# A nanobody against an Acetobacterium DUF4258 protein, one mutation at a time

The target, a DUF4258 domain-containing protein from Acetobacterium: MKIEDLRGLYEKDVVFFTQHVIERCKQRNIRPKHIRIAVMSGSIIEDYPDDFLTPSCLILGYIAPDTPLHIVIASNGESAKIVTAYYPDPDKWMSDMKTRKEFEQ

The starting binder, a 119-residue nanobody (VHH): EVQLLESGGGEVQPGGSLRLSCAASGFTFSDVFMYWYRQAPGKQREWVSVINFDGGTRYAESVKGRFTISRDNAKNTLYLQMSSLRAEDTAVYYCAKQDIDTGDRELYWGQGTLVTVKP

In silico complex, binder last:
């Protein structure tokens, strides 16, 4: 999955939110404009081509210089669905916000 | 605190049916993807089915048309209705959860329930 293809889907207005993600974003104080900023300026940091519902990926973007946002987006090439969005937990991610921390034994 | 407890396994004749249940506690059941996996003797654990938090389902090709996954969010229970059972369906069946909302892609497993289809 390529980030430029996902940006093209935004320009075609075929990026959709589920009721689940709408409720989670309200709880997390994440607005649709924040998700668009993160997709338009961010990068794919993990690919999930074997996701059971639809191929998906994890995007890292910054909505402010010190404010990273993670977005899971699924796409079939014709449209996309925002699966979830969250602020990455520094206990689970390295300081680059794209490398997962391992649990020490 | 987090628990997934499978039940409903047992012995059955070829062509028979069973309904597996997975009782969940210790987390918000409606916020997670739920899975069935199975592990036959001497084989790797394999995916059987998934149901997402909006009710979408998918099945492995080997069980499509014979198995039905469902969830009852009010009872915190996941189900697998199995029909037209075959000898190759003999396995320990596991339910599992995935909390996609936090970026955690690891599965949390139940203890499993044995299904034996007599040859």
């Amino acid at each position: 999955m390529k980030i430029e293809d996902l940006r093209g889907l935004y320009e075609k207005d075929v990026v959709f939110f589920t009721q689940h993600v709408i409720e989670r974003c309200k709880q997390r104080n994440i607005r649709p404009k924040h998700i668009r900023i993160a997709v338009m300026s961010g990068s794919i940091i993990e690919d999930y081509p074997d996701d059971f519902l639809t191929p998906s990926c994890l995007i890292l973007g910054y909505i402010a210089p010190d404010t990273p946002l993670h977005i899971v987006i699924a796409s079939n090439g014709e449209s996309a669905k925002i699966v979830t969005a969250y602020y990455p937990d520094p206990d689970k991610w390295m300081s680059d916000m794209k490398t997962r921390k391992e649990f020490e034994q | 605190e987090v628990q997934l407890l499978e039940s409903g396994g047992g012995e059955v004749q070829p062509g028979g049916s069973l309904r597996l249940s997975c009782a969940a506690s210790g987390f918000t059941f409606s916020d997670v993807f739920m899975y069935w996996y199975r592990q036959a003797p001497g084989k790797q654990r394999e995916w059987v089915s998934v149901i997402n938090f909006d009710g979408g389902t998918r099945y492995a090709e080997s069980v499509k048309g014979r198995f039905t996954i469902s969830r009852d969010n009010a009872k915190n229970t996941l189900y697998l209705q199995m029909s037209s059972l075959r000898a190759e369906d003999t396995a320990v069946y596991y339910c599992a959860k995935q909390d996609i909302d936090t970026g955690d892609r690891e599965l949390y497993w139940g203890q499993g329930t044995l299904v034996t289809v007599k040859p």

The site on the target includes a helical stretch bearing His20, Arg24 and Arg28, strands bearing Tyr48 and Thr84, and a loop in which Asp51 precedes the hydrophobic pair Phe52 and Leu53. The nanobody meets it mainly through its three variable loops, CDR1, CDR2 and CDR3. Residues are numbered sequentially along each chain, without an antibody numbering scheme.

Every structure and outcome here comes from computation, and none from measurement. Each mutant is made from, and compared with, the working design, meaning the best one so far.

## The charged residues of CDR3

With Arg105 to Leu, the bond with the target is predicted to be far weaker than in the working design. The binder's Arg105 lies against the target's Tyr48 and forms a salt bridge, a pairing of opposite charges, with Asp51. Leucine is shorter and uncharged, so it cannot make that bridge, which may explain the loss. The mutant cannot be placed reliably on the target, so its own contacts are unknown.

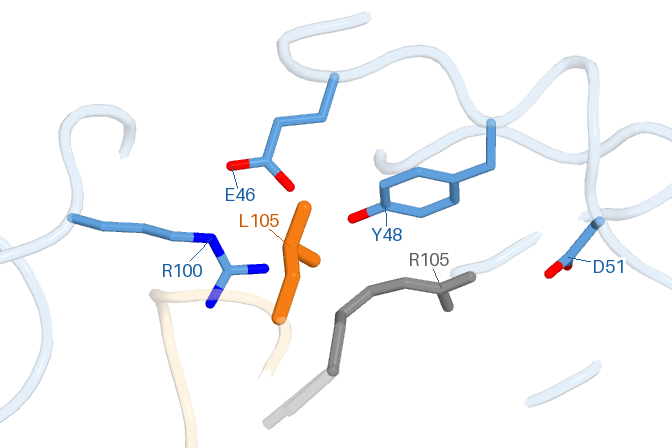
Arg105 to Leu, laid onto the earlier design's pose, with the old side chain in gray, the new one in orange, and the target's Glu46, Tyr48, Asp51 and Arg100 in blue. In every panel, a dashed line is a polar contact in that particular model; the text follows the consensus of the predictions, so the two can differ.

For the binder carrying Asp101 to Tyr, the modelled association is disfavored relative to the working design. Asp101 hydrogen-bonds to the target's His20 and Thr84 and pairs with Arg24, while its backbone hydrogen-bonds to Arg28. A small acid suits this polar, positive patch, and a bulky neutral ring probably suits it less, although the mutant's position on the target is too uncertain to check. The starting sequence remains the working design.

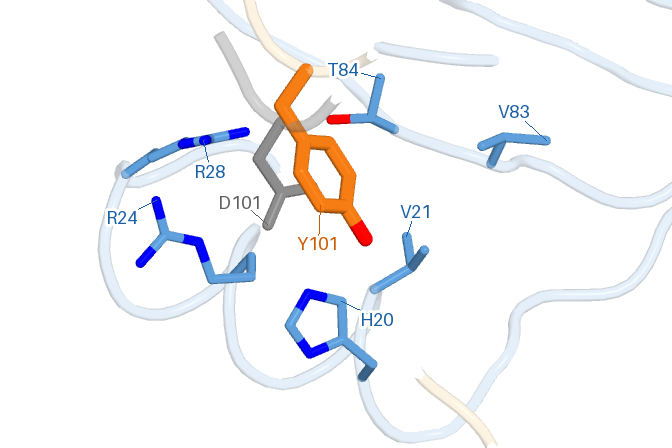
Asp101 to Tyr, with target residues including His20, Arg24, Arg28 and Thr84.

## The edge of CDR2 and the far end of CDR3

Next comes Gly56 to Glu, and this mutant is predicted to bind better. Gly56, in CDR2, only grazes the target's Leu53, whereas glutamate reaches the target's Lys81 and forms a salt bridge. Other contacts appear too: the binder's Val50 meets Leu53, and its Asp54 and Thr102 hydrogen-bond to the target's Thr18 and Lys92, respectively. The new charge pair is the likeliest cause, perhaps helped by these adjustments. Glu56 joins the working design.

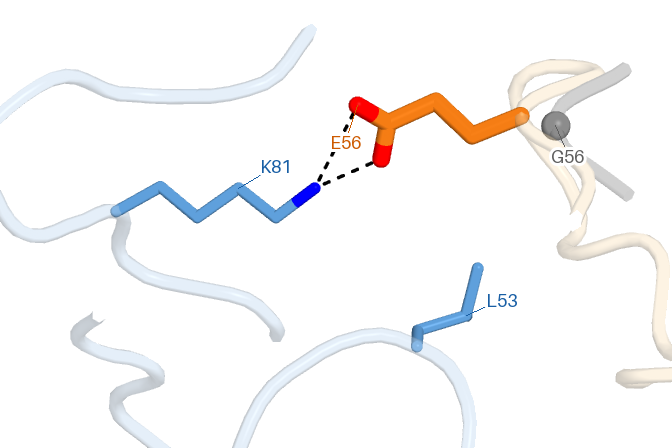
Gly56 to Glu, beside the target's Leu53 and Lys81.

In the Glu56 to Phe mutant, the computed bond with the target is weaker than in the working design. The ring rests against the target's Leu53, but the bridge to Lys81 is gone. The binder also loses a salt bridge from Asp101 to the target's Arg28 and the hydrogen bond from Thr102 to Lys92. Added hydrophobic contact apparently does not repay these polar losses, so Glu56 stays.

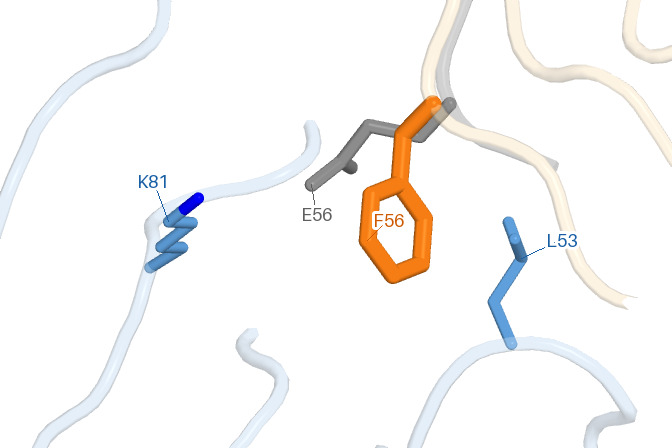
Glu56 to Phe, with the target's Leu53 and Lys81.

With Arg105 to His, association is predicted to be strongly disfavored. Histidine still lies against the target's Tyr48 but makes no salt bridge with Asp51, and the binder's Asp54 loses a hydrogen bond to the backbone of the target's His20. This mutant helps separate arginine's two jobs. Because the Tyr48 contact survives, the missing ingredient is probably a positive charge on a long side chain, which the short and mostly neutral histidine cannot supply.

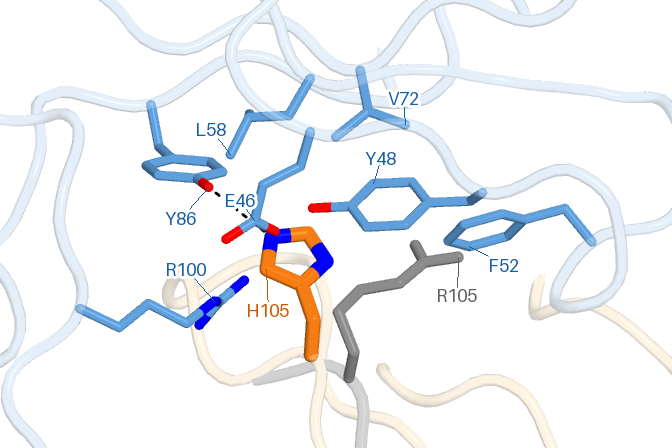
Arg105 to His, with target residues including Glu46, Tyr48, Phe52 and Arg100.

## Around the target's Phe52 and Leu53

The Arg58 to Ala mutant is expected to bind the target better. In the working design, Arg58 of CDR2 leans on the target's Leu53 and hydrogen-bonds to its backbone, while alanine makes only light contact with Phe52 and Leu53. The local contacts therefore do not explain the gain. Over in CDR3, however, Asp101 settles against the target's Arg24 and recovers its backbone hydrogen bond to Arg28, so removing the long side chain may let the whole nanobody seat better. Ala58 is carried forward.

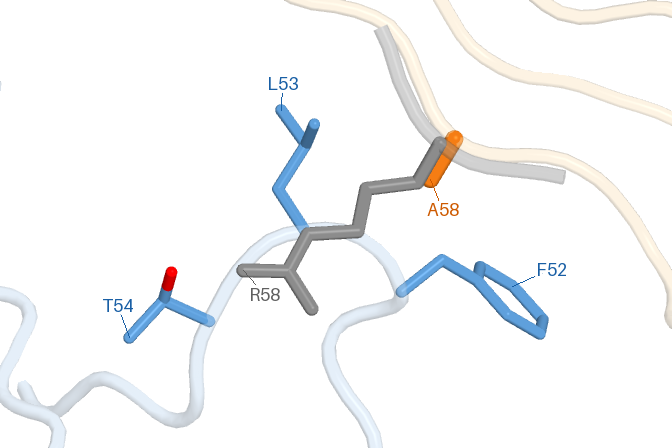
Arg58 to Ala, beside the target's Phe52, Leu53 and Thr54.

With Tyr35 to Gln, the predicted bond is weaker than in the working design. Tyr35, in CDR1, presses against the target's Phe52, which glutamine scarcely reaches. An aromatic ring offers a broad, rigid surface to another ring, and a flexible polar amide is probably a poor substitute. Tyr35 is kept.

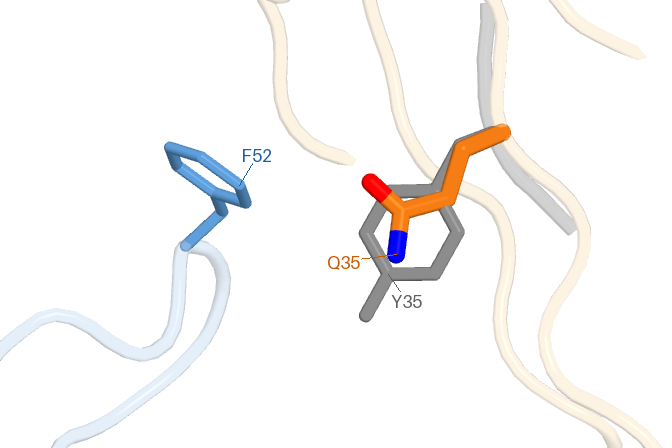
Tyr35 to Gln, facing the target's Phe52.

For the binder carrying Glu56 to Ile, the computed association is less favorable. Isoleucine gives up the salt bridge with the target's Lys81 and only brushes Leu53. An aromatic and an aliphatic side chain have now both fallen short of glutamate, which supports the inference that charge is what matters at this position.

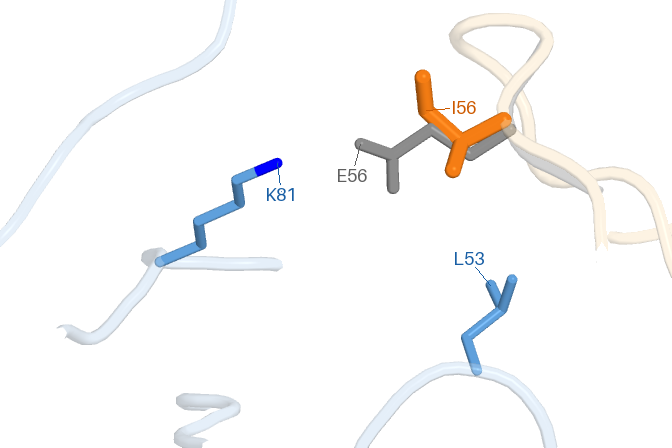
Glu56 to Ile, near the target's Leu53 and Lys81.

## CDR3 and the target's helical face

Changing Gly103 to Trp gives a mutant predicted to bind far worse. The backbone of the binder's Gly103 hydrogen-bonds to the target's Arg100. Glycine fits tight spaces and allows backbone angles that other residues resist, so tryptophan may crowd the target or reshape CDR3. No dependable bound arrangement emerges for the mutant, leaving both explanations open.

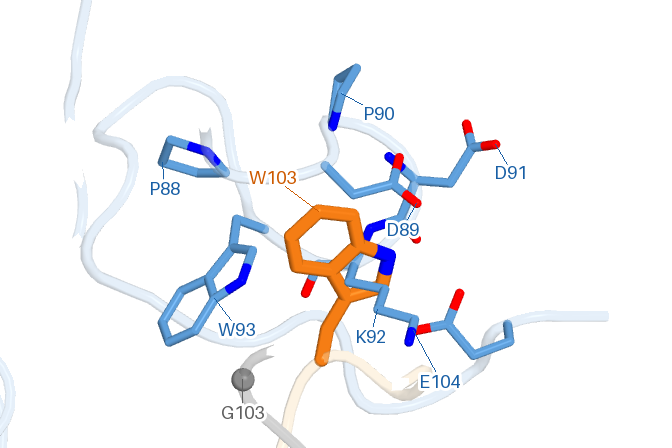
Gly103 to Trp, laid onto the earlier design's pose, with target residues including Pro88, Asp91, Lys92 and Trp93.

In the Arg105 to Ile mutant, the modelled bond is far weaker than in the working design. Its placement is uncertain, so we cannot tell whether any contact with the target's Tyr48 remains, but isoleucine cannot form a salt bridge with Asp51. Leucine, histidine and isoleucine differ in shape yet all fare badly, pointing to arginine's charge and reach as the shared loss. Gly103 and Arg105 both stay.

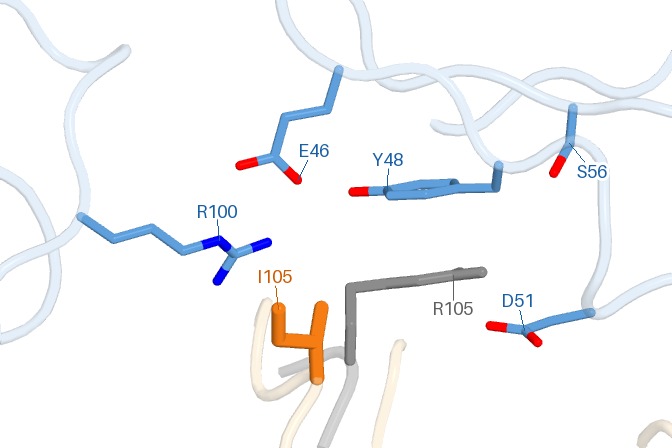
Arg105 to Ile, with the target's Glu46, Tyr48, Asp51, Ser56 and Arg100.

Turning to CDR1, the Asp31 to Leu mutant is predicted to bind better. Asp31 forms a salt bridge with the target's Arg24, and leucine instead nestles against that same residue. Remember that arginine has a hydrocarbon stem as well as a charged tip, and that exposed salt bridges often gain little over contact with water. With the binder's Asp101 already pairing with Arg24, a nonpolar neighbor may be worth more than another acid. Leu31 enters the working design.

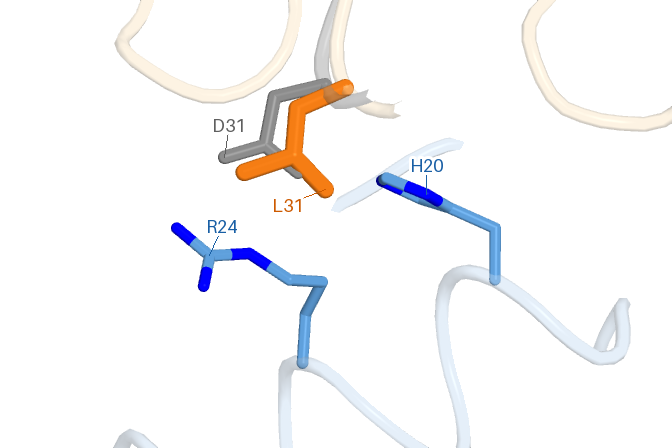
Asp31 to Leu, beside the target's His20 and Arg24.

For the binder carrying Asp101 to Gln, the predicted association is strongly disfavored. In the working design, Asp101 bridges to both Arg24 and Arg28 of the target and fits closely against His20 and Arg24. Glutamine hydrogen-bonds to His20, Arg28 and Thr84, and the binder's Thr102 gains a hydrogen bond to the target's Lys92, but the salt bridges and close fit disappear. Hydrogen bonds alone seem unable to replace a compact negative charge here, so Asp101 stays.

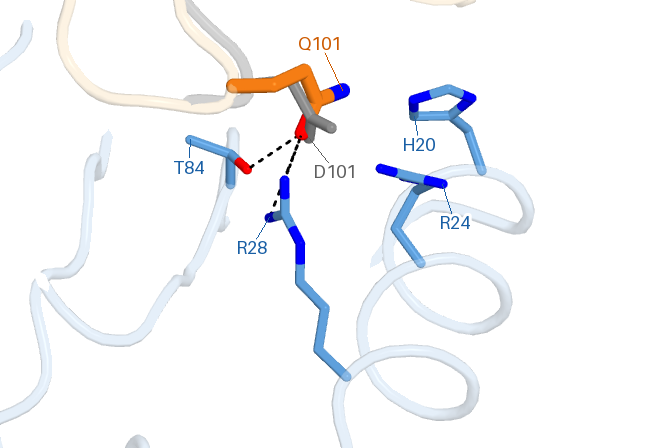
Asp101 to Gln, among the target's His20, Arg24, Arg28 and Thr84.

One position along, the Thr102 to Ser mutant is expected to bind about the same. Threonine makes only glancing contact with the target's Arg28, Tyr86 and Lys92, and serine still skims the last two. The lost methyl group appears to contribute little, and the mutation is not carried forward.

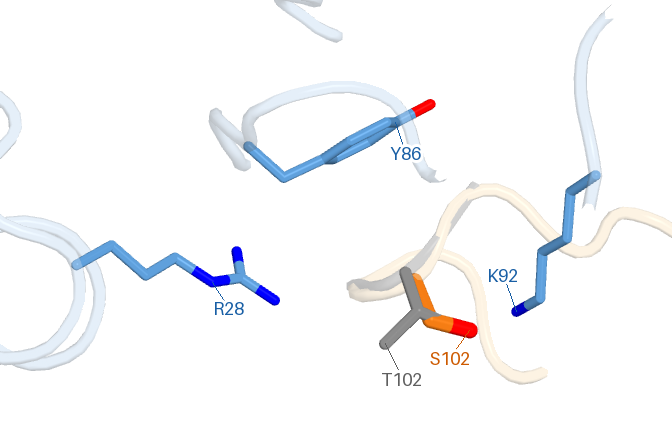
Thr102 to Ser, with the target's Arg28, Tyr86 and Lys92.

With Thr102 to Glu, the computed bond is about as strong as in the working design. In place of threonine's faint contacts, glutamate forms salt bridges with the target's Arg24 and Arg28, and its backbone hydrogen-bonds to Lys92. These contacts alone would suggest a gain. Perhaps the cost of stripping water from another acid, right beside the binder's Asp101 and sharing its partners, cancels the benefit. The working design keeps Thr102.

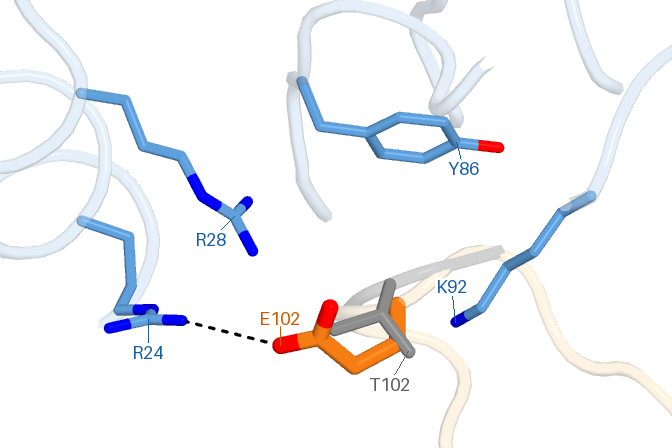
Thr102 to Glu, with the target's Arg24, Arg28, Tyr86 and Lys92.

## Across the three binding loops

For the binder carrying Phe29 to Ile, the modelled association is disfavored. Neither side chain at this CDR1 position stays in contact with the target. Yet the binder's Leu31 loses its hold on the target's Arg24, while Thr102 gains a hydrogen bond to the target's Lys92. Phenylalanine here commonly points into a nanobody's core and supports CDR1, so the smaller residue may shift the loop that presents Leu31. Phe29 is retained.

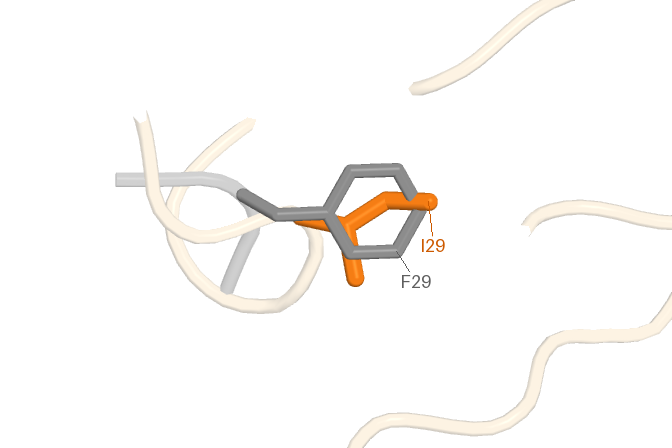
Phe29 to Ile, with no target residue near enough to be drawn.

Also in CDR1, the Phe33 to Ile mutant is predicted to bind worse. Phe33 sits against the target's Leu53, whereas isoleucine makes no lasting contact. The binder's Ile100 picks up a contact with the target's Thr84, apparently too little to compensate. Since both side chains at position 33 are hydrophobic, the ring's reach and shape probably make the difference, and Phe33 stays.

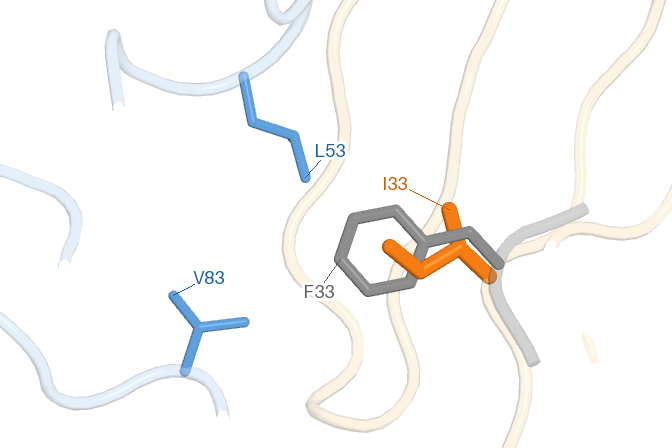
Phe33 to Ile, near the target's Leu53 and Val83.

In the Thr57 to Val mutant, the predicted bond roughly matches that of the working design. This CDR2 mutation swaps a hydroxyl for a methyl group with little change in shape, and both residues only graze the target's Leu53. The hydroxyl seems unimportant to the interface, and with nothing gained, Thr57 remains.

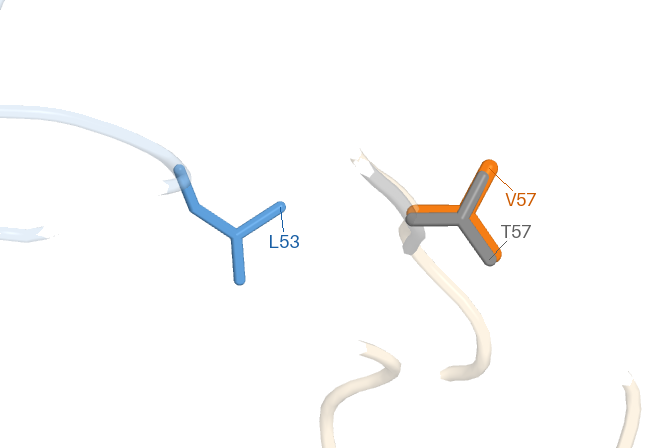
Thr57 to Val, beside the target's Leu53.

With Asp101 to Thr, the computed association is strongly disfavored. Only the hydrogen bond from the binder's backbone to the target's Arg28 survives, and the side-chain interactions with His20, Arg24, Arg28 and Thr84 all vanish. Tyrosine, glutamine and threonine span large to small, but all are neutral and all fall behind aspartate, which suggests that its charge is central. The mutation is not kept.

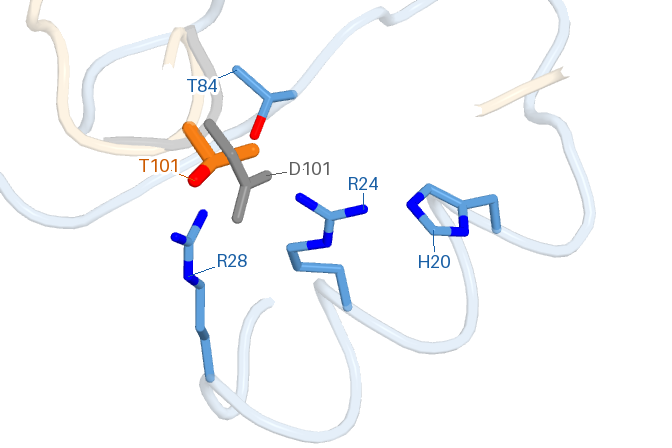
Asp101 to Thr, among the target's His20, Arg24, Arg28 and Thr84.

## The interface as a whole

The best design overall carries Asp31 to Leu, Gly56 to Glu and Arg58 to Ala. It is predicted to bind far better than the starting nanobody, and its interface is modelled with confidence.

Its sequence: EVQLLESGGGEVQPGGSLRLSCAASGFTFSLVFMYWYRQAPGKQREWVSVINFDGETAYAESVKGRFTISRDNAKNTLYLQMSSLRAEDTAVYYCAKQDIDTGDRELYWGQGTLVTVKP

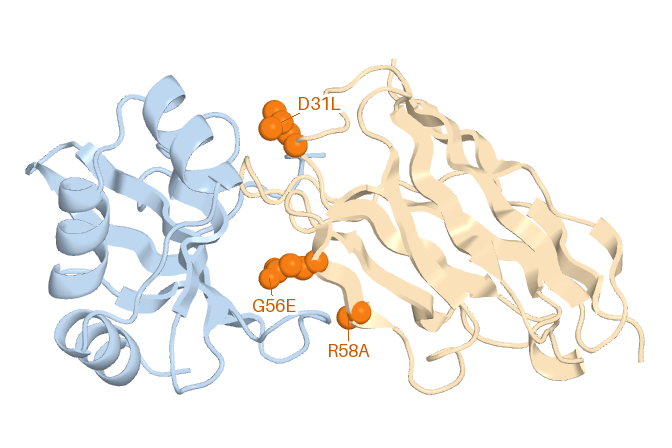
The whole final complex, with the target in pale blue, the binder in pale orange, and the side chains that differ from the start as orange spheres.

The predictions favor a binder that answers the target's charges at specific places: aspartate at binder position 101 for Arg24, Arg28, His20 and Thr84, arginine at 105 for Asp51 and Tyr48, and glutamate at 56 for Lys81. Against the target's Phe52 and Leu53, they favor the aromatic rings of the binder's Tyr35 and Phe33, with a small alanine at 58. The binder's Trp47, Val50 and Asn52 also line that loop, and its Phe53 and Asp54 meet the target around His20, though no mutant tests these positions. Leucine is preferred to aspartate at 31, with Phe29 probably supporting it, and glycine is preferred to a bulky residue at 103.

The predictions argue against neutral replacements at binder positions 56, 101 and 105, against removing the rings at 29, 33 and 35, and against crowding position 103. Positions 57 and 102 tolerate the mutations tried without benefiting from them, so an extra salt bridge should not be assumed to improve predicted binding.